Interviewer: The target is acyl-coenzyme A thioesterase THEM4: MENPFGFQVKPEIKNGGEFVYIECTPAEHLQGWANILHGGILSTLLDEAITYVGISTFNQPAVTAQLEVRFRNPAPTCVKLHVCAERIKVSKRLVEAKAAVTLGDGTLIATGTGKVMPVSESFAPKSP

The starting minibinder is: SAEASFAAMVARQWGFLYEQNPTPENREPYRQATLRAIRLAREAGDRRLAREFERDYRRVFENQ

Backbone model:
Amino acid sequence: MENPFGFQVKPEIKNGGEFVYIECTPAEHLQGWANILHGGILSTLLDEAITYVGISTFNQPAVTAQLEVRFRNPAPTCVKLHVCAERIKVSKRLVEAKAAVTLGDGTLIATGTGKVMPVSESFAPKSP
Amino acid sequence: SAEASFAAMVARQWGFLYEQNPTPENREPYRQATLRAIRLAREAGDRRLAREFERDYRRVFENQ
Repeated sequence: MENPFGFQVKPEIKNGGEFVYIECTPAEHLQGWANILHGGILSTLLDEAITYVGISTFNQPAVTAQLEVRFRNPAPTCVKLHVCAERIKVSKRLVEAKAAVTLGDGTLIATGTGKVMPVSESFAPKSP
Repeated sequence: SAEASFAAMVARQWGFLYEQNPTPENREPYRQATLRAIRLAREAGDRRLAREFERDYRRVFENQ
């Protein structure tokens, strides 16, 4: 669940996972083209925020099972990004959430929606 | 609409930032994000969402 891309962020989570926000400044090496942040990094940021909505809602490990991303504007590397996510829908085994990445001036960089599921603790079998 | 929904989420984010650290750097983005959320909510016909941010706008920006 740790992000290996040079930004270690501590999310701020409100109302039991209803809102999540993350701030980070991606390093220069995360560029895709001419000091523009790689789209995969934007997708990772959206995924991280959405997953935390699920983790907080289920109060256990969770993974994003589905993520849809829309890239709205390019983002430069080395600029602080604001990532937020909001819980849309909760069921016993699934949380739906939406997220956005913005610059400090409010410019919308990317948006996403996702479905998050709890991780089964039986991933490694236990003996009877 | 999807645009109004994302604009609302962004405005809430800036509200959190401003409430934690009420500086000019956090205030103007919050104002603009709130105005955008109001406009898009009105265009989408989402009266409840528009009223939410209209209330926030009056509380934060018209009483100071």

Designer: All structures and outcomes here are computed predictions, untested by experiment.

Interviewer: What does histidine in place of the binder's Gln20 do?

Designer: Predicted binding is reduced, so glutamine stays in this first-helix position. Neither version docks convincingly, leaving no contacts to explain the difference.

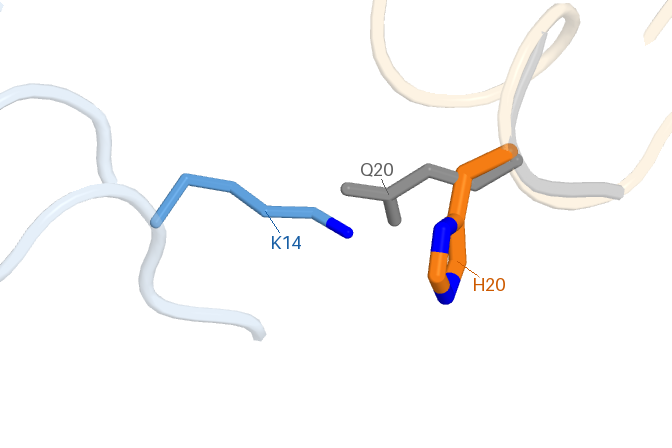
Histidine (orange) in place of Gln20 (gray) with target Lys14 (blue), the old binder overlaid on the new pose. Throughout, dashed lines are the polar contacts of just the one model drawn; the discussion ignores those that don't recur across predictions.

Interviewer: And tyrosine in place of Phe16?

Designer: It scores above the start and becomes the working design. The binder now has a defined pose, with Tyr16 against target Lys14 and Phe19. The added hydroxyl may suit a partly exposed spot.

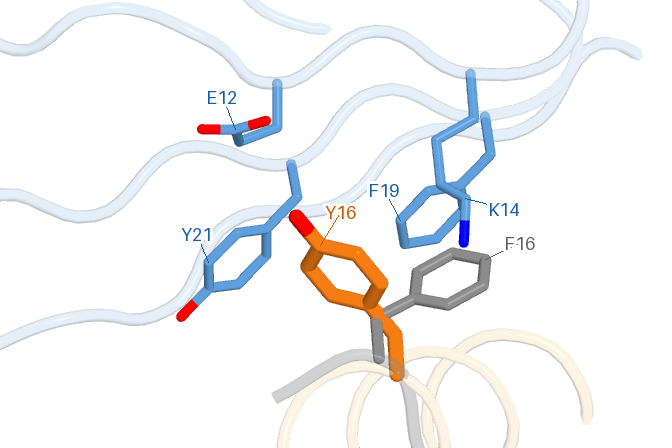
Tyrosine in place of Phe16, with target Glu12, Lys14, Phe19 and Tyr21.

Interviewer: Leucine in place of Phe6?

Designer: Predicted binding is sharply reduced. Phe6 lies against target strand residues Lys98, Thr111 and Gly112, whereas leucine gives no reliable pose. A broad ring probably covers the surface over glycine better.

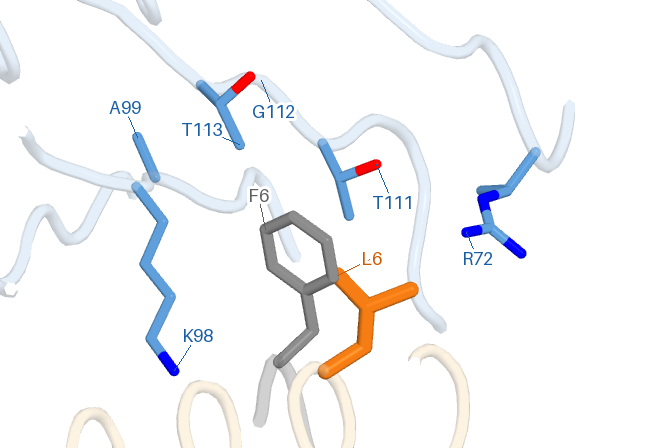
Leucine in place of Phe6, with target Lys98, Thr111 and Gly112.

Interviewer: What about that leucine together with phenylalanine in place of Tyr16?

Designer: The pair scores far below the working design, and docking becomes uncertain. Leucine does that alone, so this round says little about position 16.

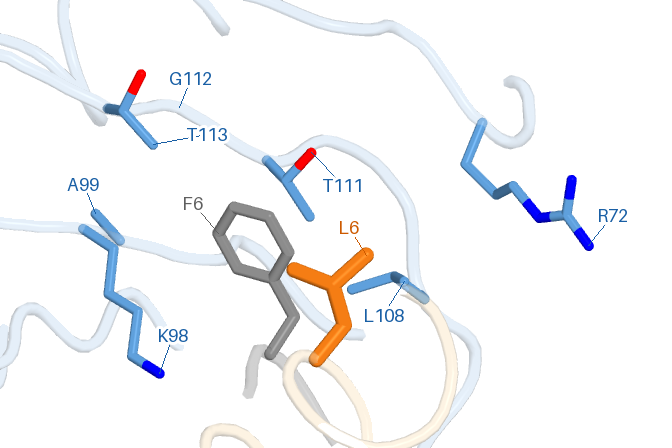
Leucine in place of Phe6, with target Lys98, Leu108, Thr111 and Gly112.

Interviewer: Aspartate in place of Ser5?

Designer: Predicted binding is reduced. Serine hydrogen-bonds to target Lys98, which aspartate only grazes. The opposite charge apparently fails to make up for that bond.

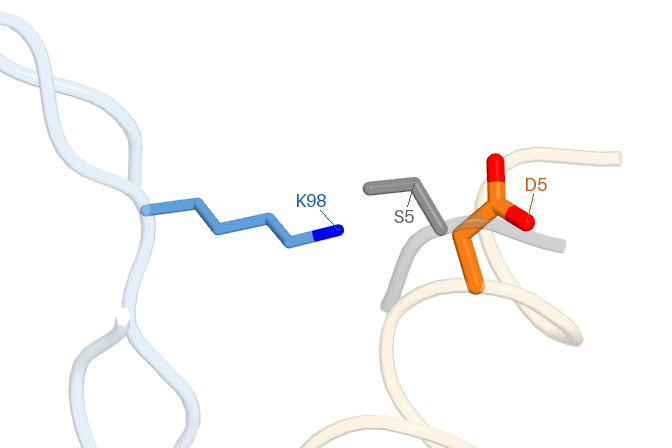
Aspartate in place of Ser5, with target Lys98.

Interviewer: In the second helix, how does asparagine in place of Pro29 fare?

Designer: It scores below the working design. Either residue just brushes target Gly104. Elsewhere, binder Phe6 and Val10 gain packing while Tyr16 loses target Phe19, so the contacts offer no clear cause.

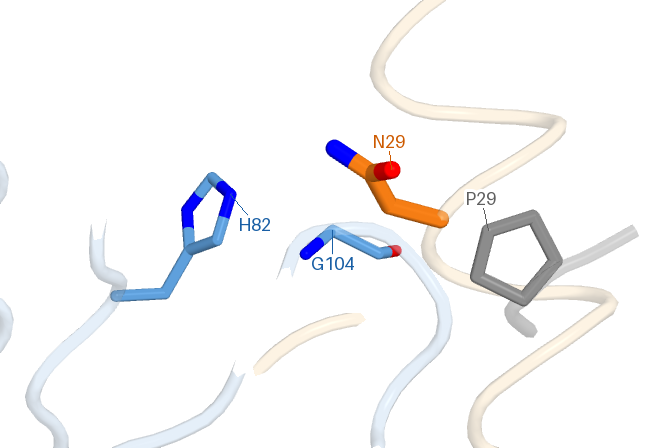
Asparagine in place of Pro29, with target His82 and Gly104.

Interviewer: Tyrosine in place of Met9, with tryptophan in place of Gln13?

Designer: Predicted binding is greatly reduced, and the pose is no longer dependable. Met9 nestles against target Cys84 to Glu86 and Lys98 to Ala100, while Gln13 meets target Phe19, Tyr21 and Cys84. The rings may crowd these strands, but neither can be blamed individually.

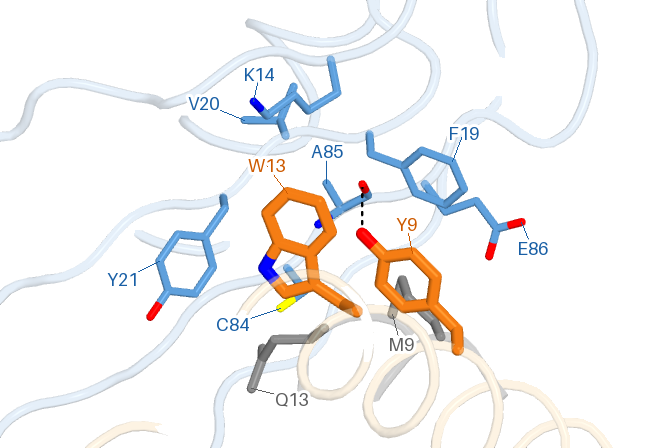
Tyrosine in place of Met9 and tryptophan in place of Gln13, with target Phe19, Tyr21, Cys84 and Glu86.

Interviewer: Alanine in place of Gly15, plus phenylalanine in place of Tyr16?

Designer: Together they score below the working design. Position 15 makes no lasting target contact either way. Phe16 keeps target Lys14 but loses Phe19, while binder Phe6 gains target Ala99. The lost aromatic contact may matter, though this round cannot separate the substitutions.

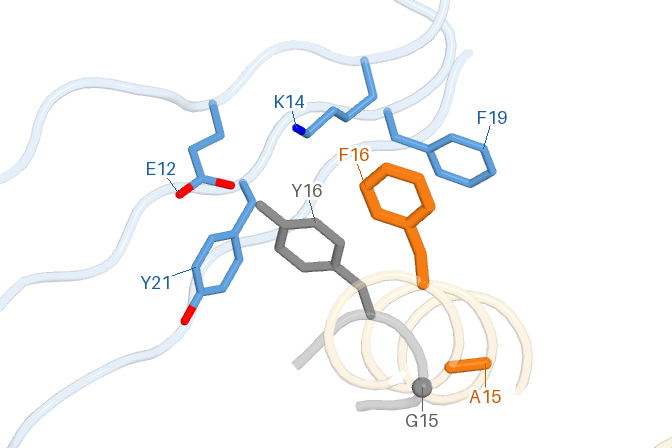
Alanine in place of Gly15 and phenylalanine in place of Tyr16, with target Lys14 and Phe19.

Interviewer: Aspartate in place of Met9?

Designer: This scores far below the working design, with no settled pose. Methionine's contacts include target Cys84 and Ala100, and burying a short, charged side chain there is probably costly.

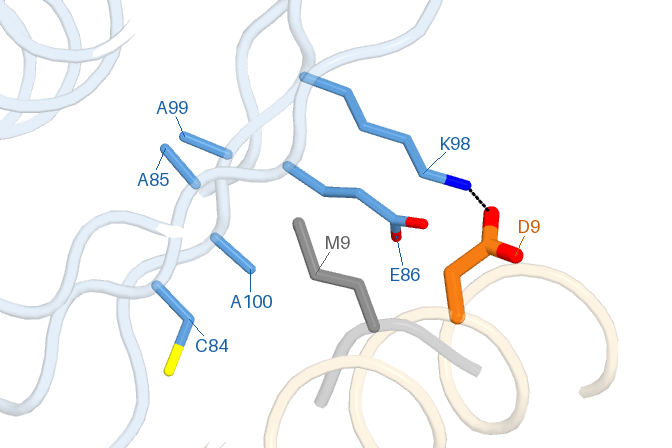
Aspartate in place of Met9, with target Cys84, Glu86, Lys98 and Ala100.

Interviewer: Tyrosine in place of Val10?

Designer: Predicted binding is heavily reduced. Valine rests on target Thr102, while the tyrosine variant cannot be placed reliably, suggesting too little room for a ring.

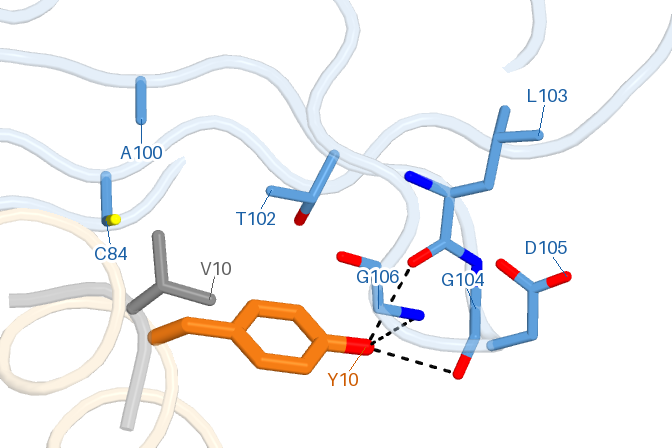
Tyrosine in place of Val10, with target Cys84, Ala100 and Thr102.

Interviewer: Phenylalanine in place of Glu3?

Designer: It scores far below the working design. Glutamate forms a salt bridge with target Arg72, which an uncharged ring cannot reproduce, and the docking turns uncertain.

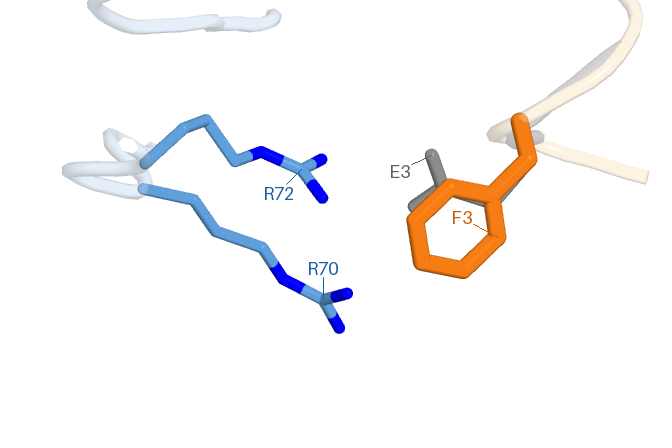
Phenylalanine in place of Glu3, overlaid on the earlier pose, with target Arg70 and Arg72.

Interviewer: Valine in place of Arg12?

Designer: Predicted binding is greatly reduced, and no trustworthy pose remains. Arginine's salt bridge to target Glu86 seems to outweigh any repulsion from nearby target Lys98. Valine is also a poorer helix former.

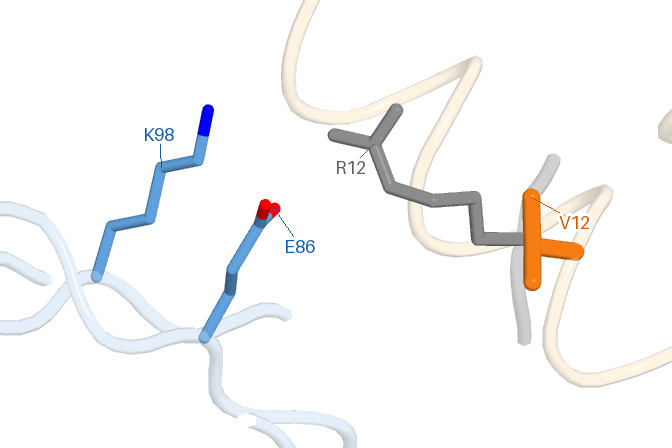
Valine in place of Arg12, with target Glu86 and Lys98.

Interviewer: Arginine in place of Gln32?

Designer: Predicted binding is improved, and Arg32 joins the working design. Glutamine has no consistent target partner, but arginine lies against target Asp105 and hydrogen-bonds to its backbone. Its length probably lets the second helix reach this loop.

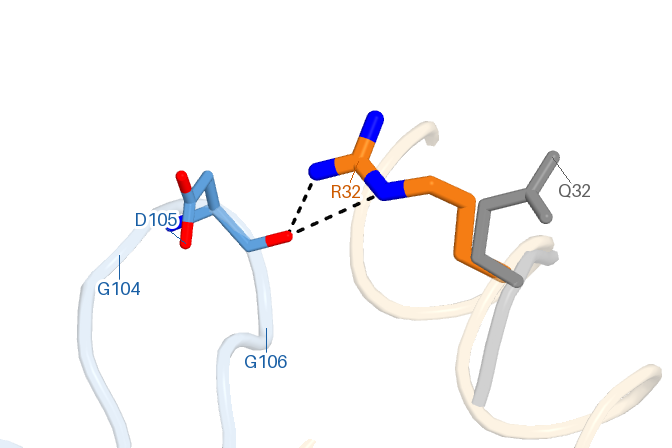
Arginine in place of Gln32, with target Gly104, Asp105 and Gly106.

Interviewer: Asparagine in place of Met9?

Designer: That scores far below the working design, without a dependable pose. Since asparagine is neutral, aspartate's charge is unlikely to be the whole problem. The target strands seem to favor methionine's nonpolar reach.

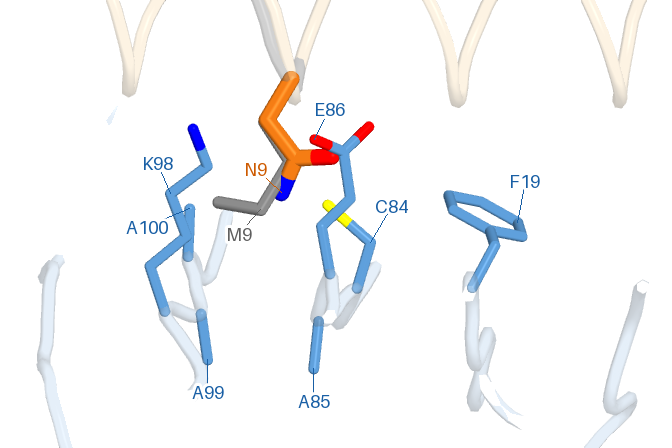
Asparagine in place of Met9, overlaid on the earlier pose, with target Cys84, Glu86, Lys98 and Ala100.

Interviewer: What about alanine in place of Gly15 by itself?

Designer: It scores above the working design and is kept. Position 15 still has no stable target contact, and binder Phe6 loses target Gly112, so contacts don't explain the gain. Alanine may steady the helix. That points toward Phe16 as the liability in the earlier pair, although Arg32 is now present too.

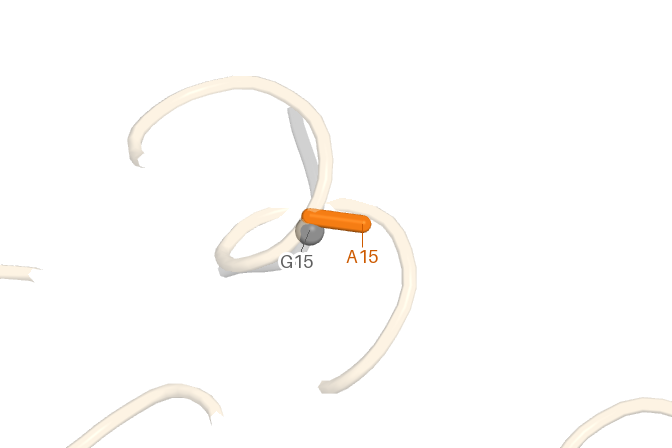
Alanine in place of Gly15, with no target residue near enough to draw.

Interviewer: On this background, aspartate in place of Ser5?

Designer: Predicted binding is sharply reduced. The hydrogen bond to target Lys98 again gives way to a glancing contact. Binder Tyr16 also loses target Tyr21, though Pro29 gains target Asp105.

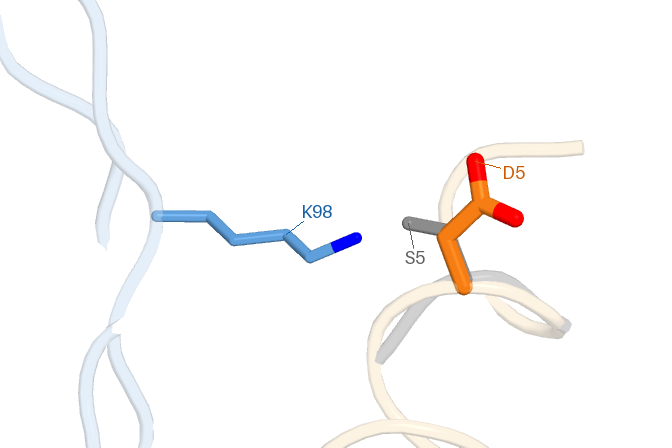
Aspartate in place of Ser5, with target Lys98.

Interviewer: And asparagine in place of Pro29 now?

Designer: It scores far below the working design, even though asparagine hydrogen-bonds to the backbone of target Gly104, which proline only skims. Proline's rigidity may help shape the second helix, which would fit both rounds at this position.

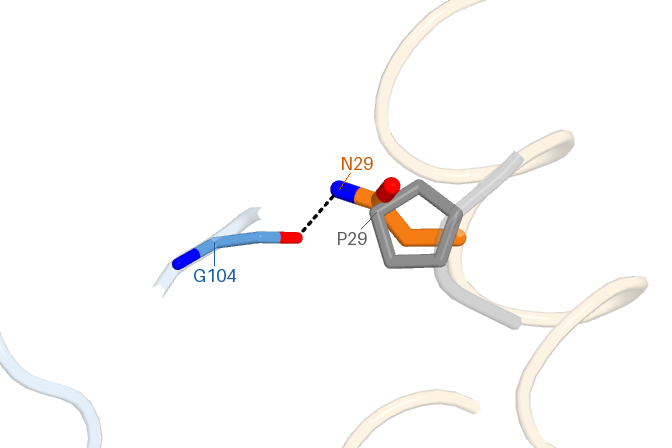
Asparagine in place of Pro29, with target Gly104.

Interviewer: Aspartate in place of Ser5, combined with tyrosine in place of Gln13?

Designer: Predicted binding is improved, and both are carried forward. Asp5 still hardly reaches target Lys98. Tyr13 keeps glutamine's contacts with target Tyr21 and Cys84, gives up Phe19, and adds packing and a hydrogen bond with His82. Elsewhere, binder Phe6 and Pro29 gain target Gly112 and Asp105 respectively, while binder Tyr16 and Leu17 lose target Phe19 and Tyr21. Because aspartate alone scores far below the same working design, tyrosine most likely supplies the gain.

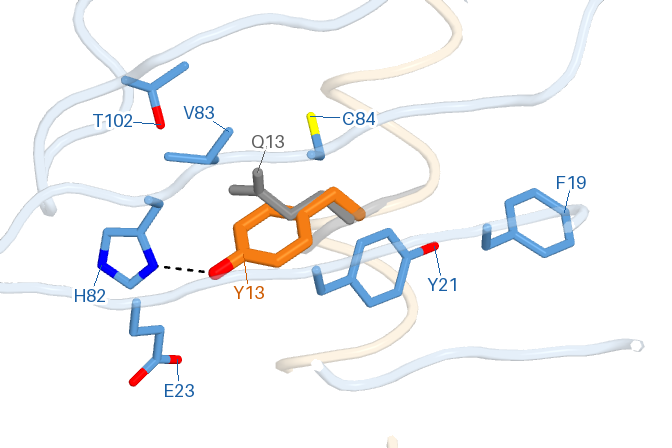
Tyrosine in place of Gln13, with target Tyr21, His82 and Cys84.

Interviewer: Lysine in place of Met9, with threonine in place of Leu17?

Designer: Predicted binding is greatly reduced, and the binder has no clear placement. Leu17 only brushes target Glu23 and His82, whereas Met9 is extensively packed. A buried lysine charge is a plausible cause, but the substitutions aren't separated.

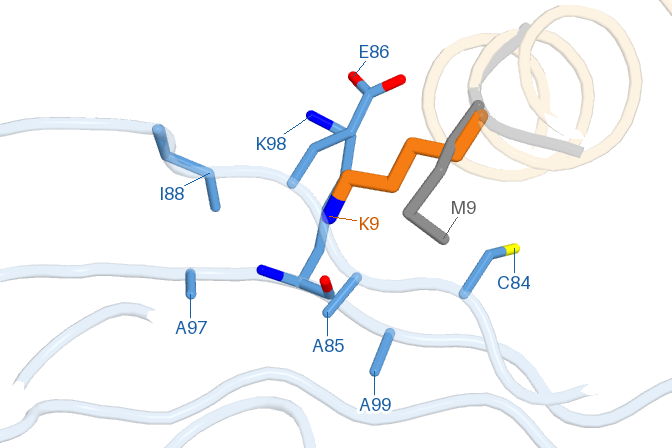
Lysine in place of Met9, overlaid on the earlier pose, with target Cys84, Glu86 and Lys98.

Interviewer: Which design comes out best overall?

Designer: The one carrying Asp5, Tyr13, Ala15, Tyr16 and Arg32. It scores far above the start and has a confidently predicted interface: SAEADFAAMVARYWAYLYEQNPTPENREPYRRATLRAIRLAREAGDRRLAREFERDYRRVFENQ

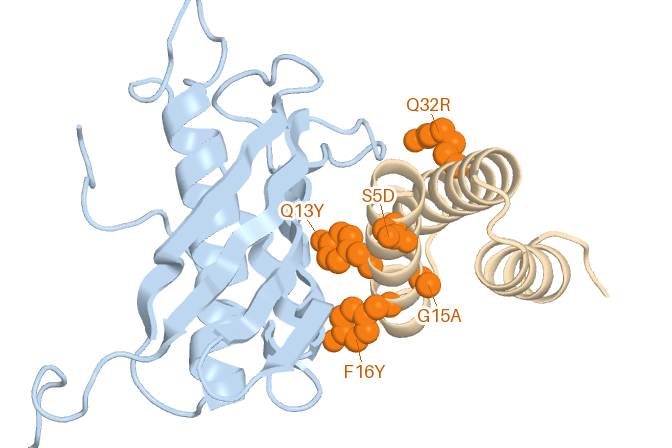
The final complex, with the target pale blue, the binder pale orange and side chains changed from the start as orange spheres.

Interviewer: So what does this target want from a binder?

Designer: The predictions favor a helix laid across the target's strands. At its center they favor flexible, nonpolar Met9, aromatic Phe6 over target Thr111 to Thr113, and compact Val10 against target Thr102. Charges flank this patch, with binder Glu3 pairing with target Arg72 and binder Arg12 with target Glu86.

Farther along, they favor rings that also hydrogen-bond: Tyr13 to target His82, and Tyr16 to target Glu12. Binder Trp14 rests on target His82 and Gly104, though no round varies it. In the second helix, Pro29 and the long Arg32 engage target Asp105. Away from the interface, alanine is preferred to glycine at binder position 15.

They argue against short polar residues at binder position 9, leucine at 6, a bulky ring at 10, asparagine at 29, and removing either salt bridge. Aspartate at 5 is also disfavored on its own, despite its presence in the best design.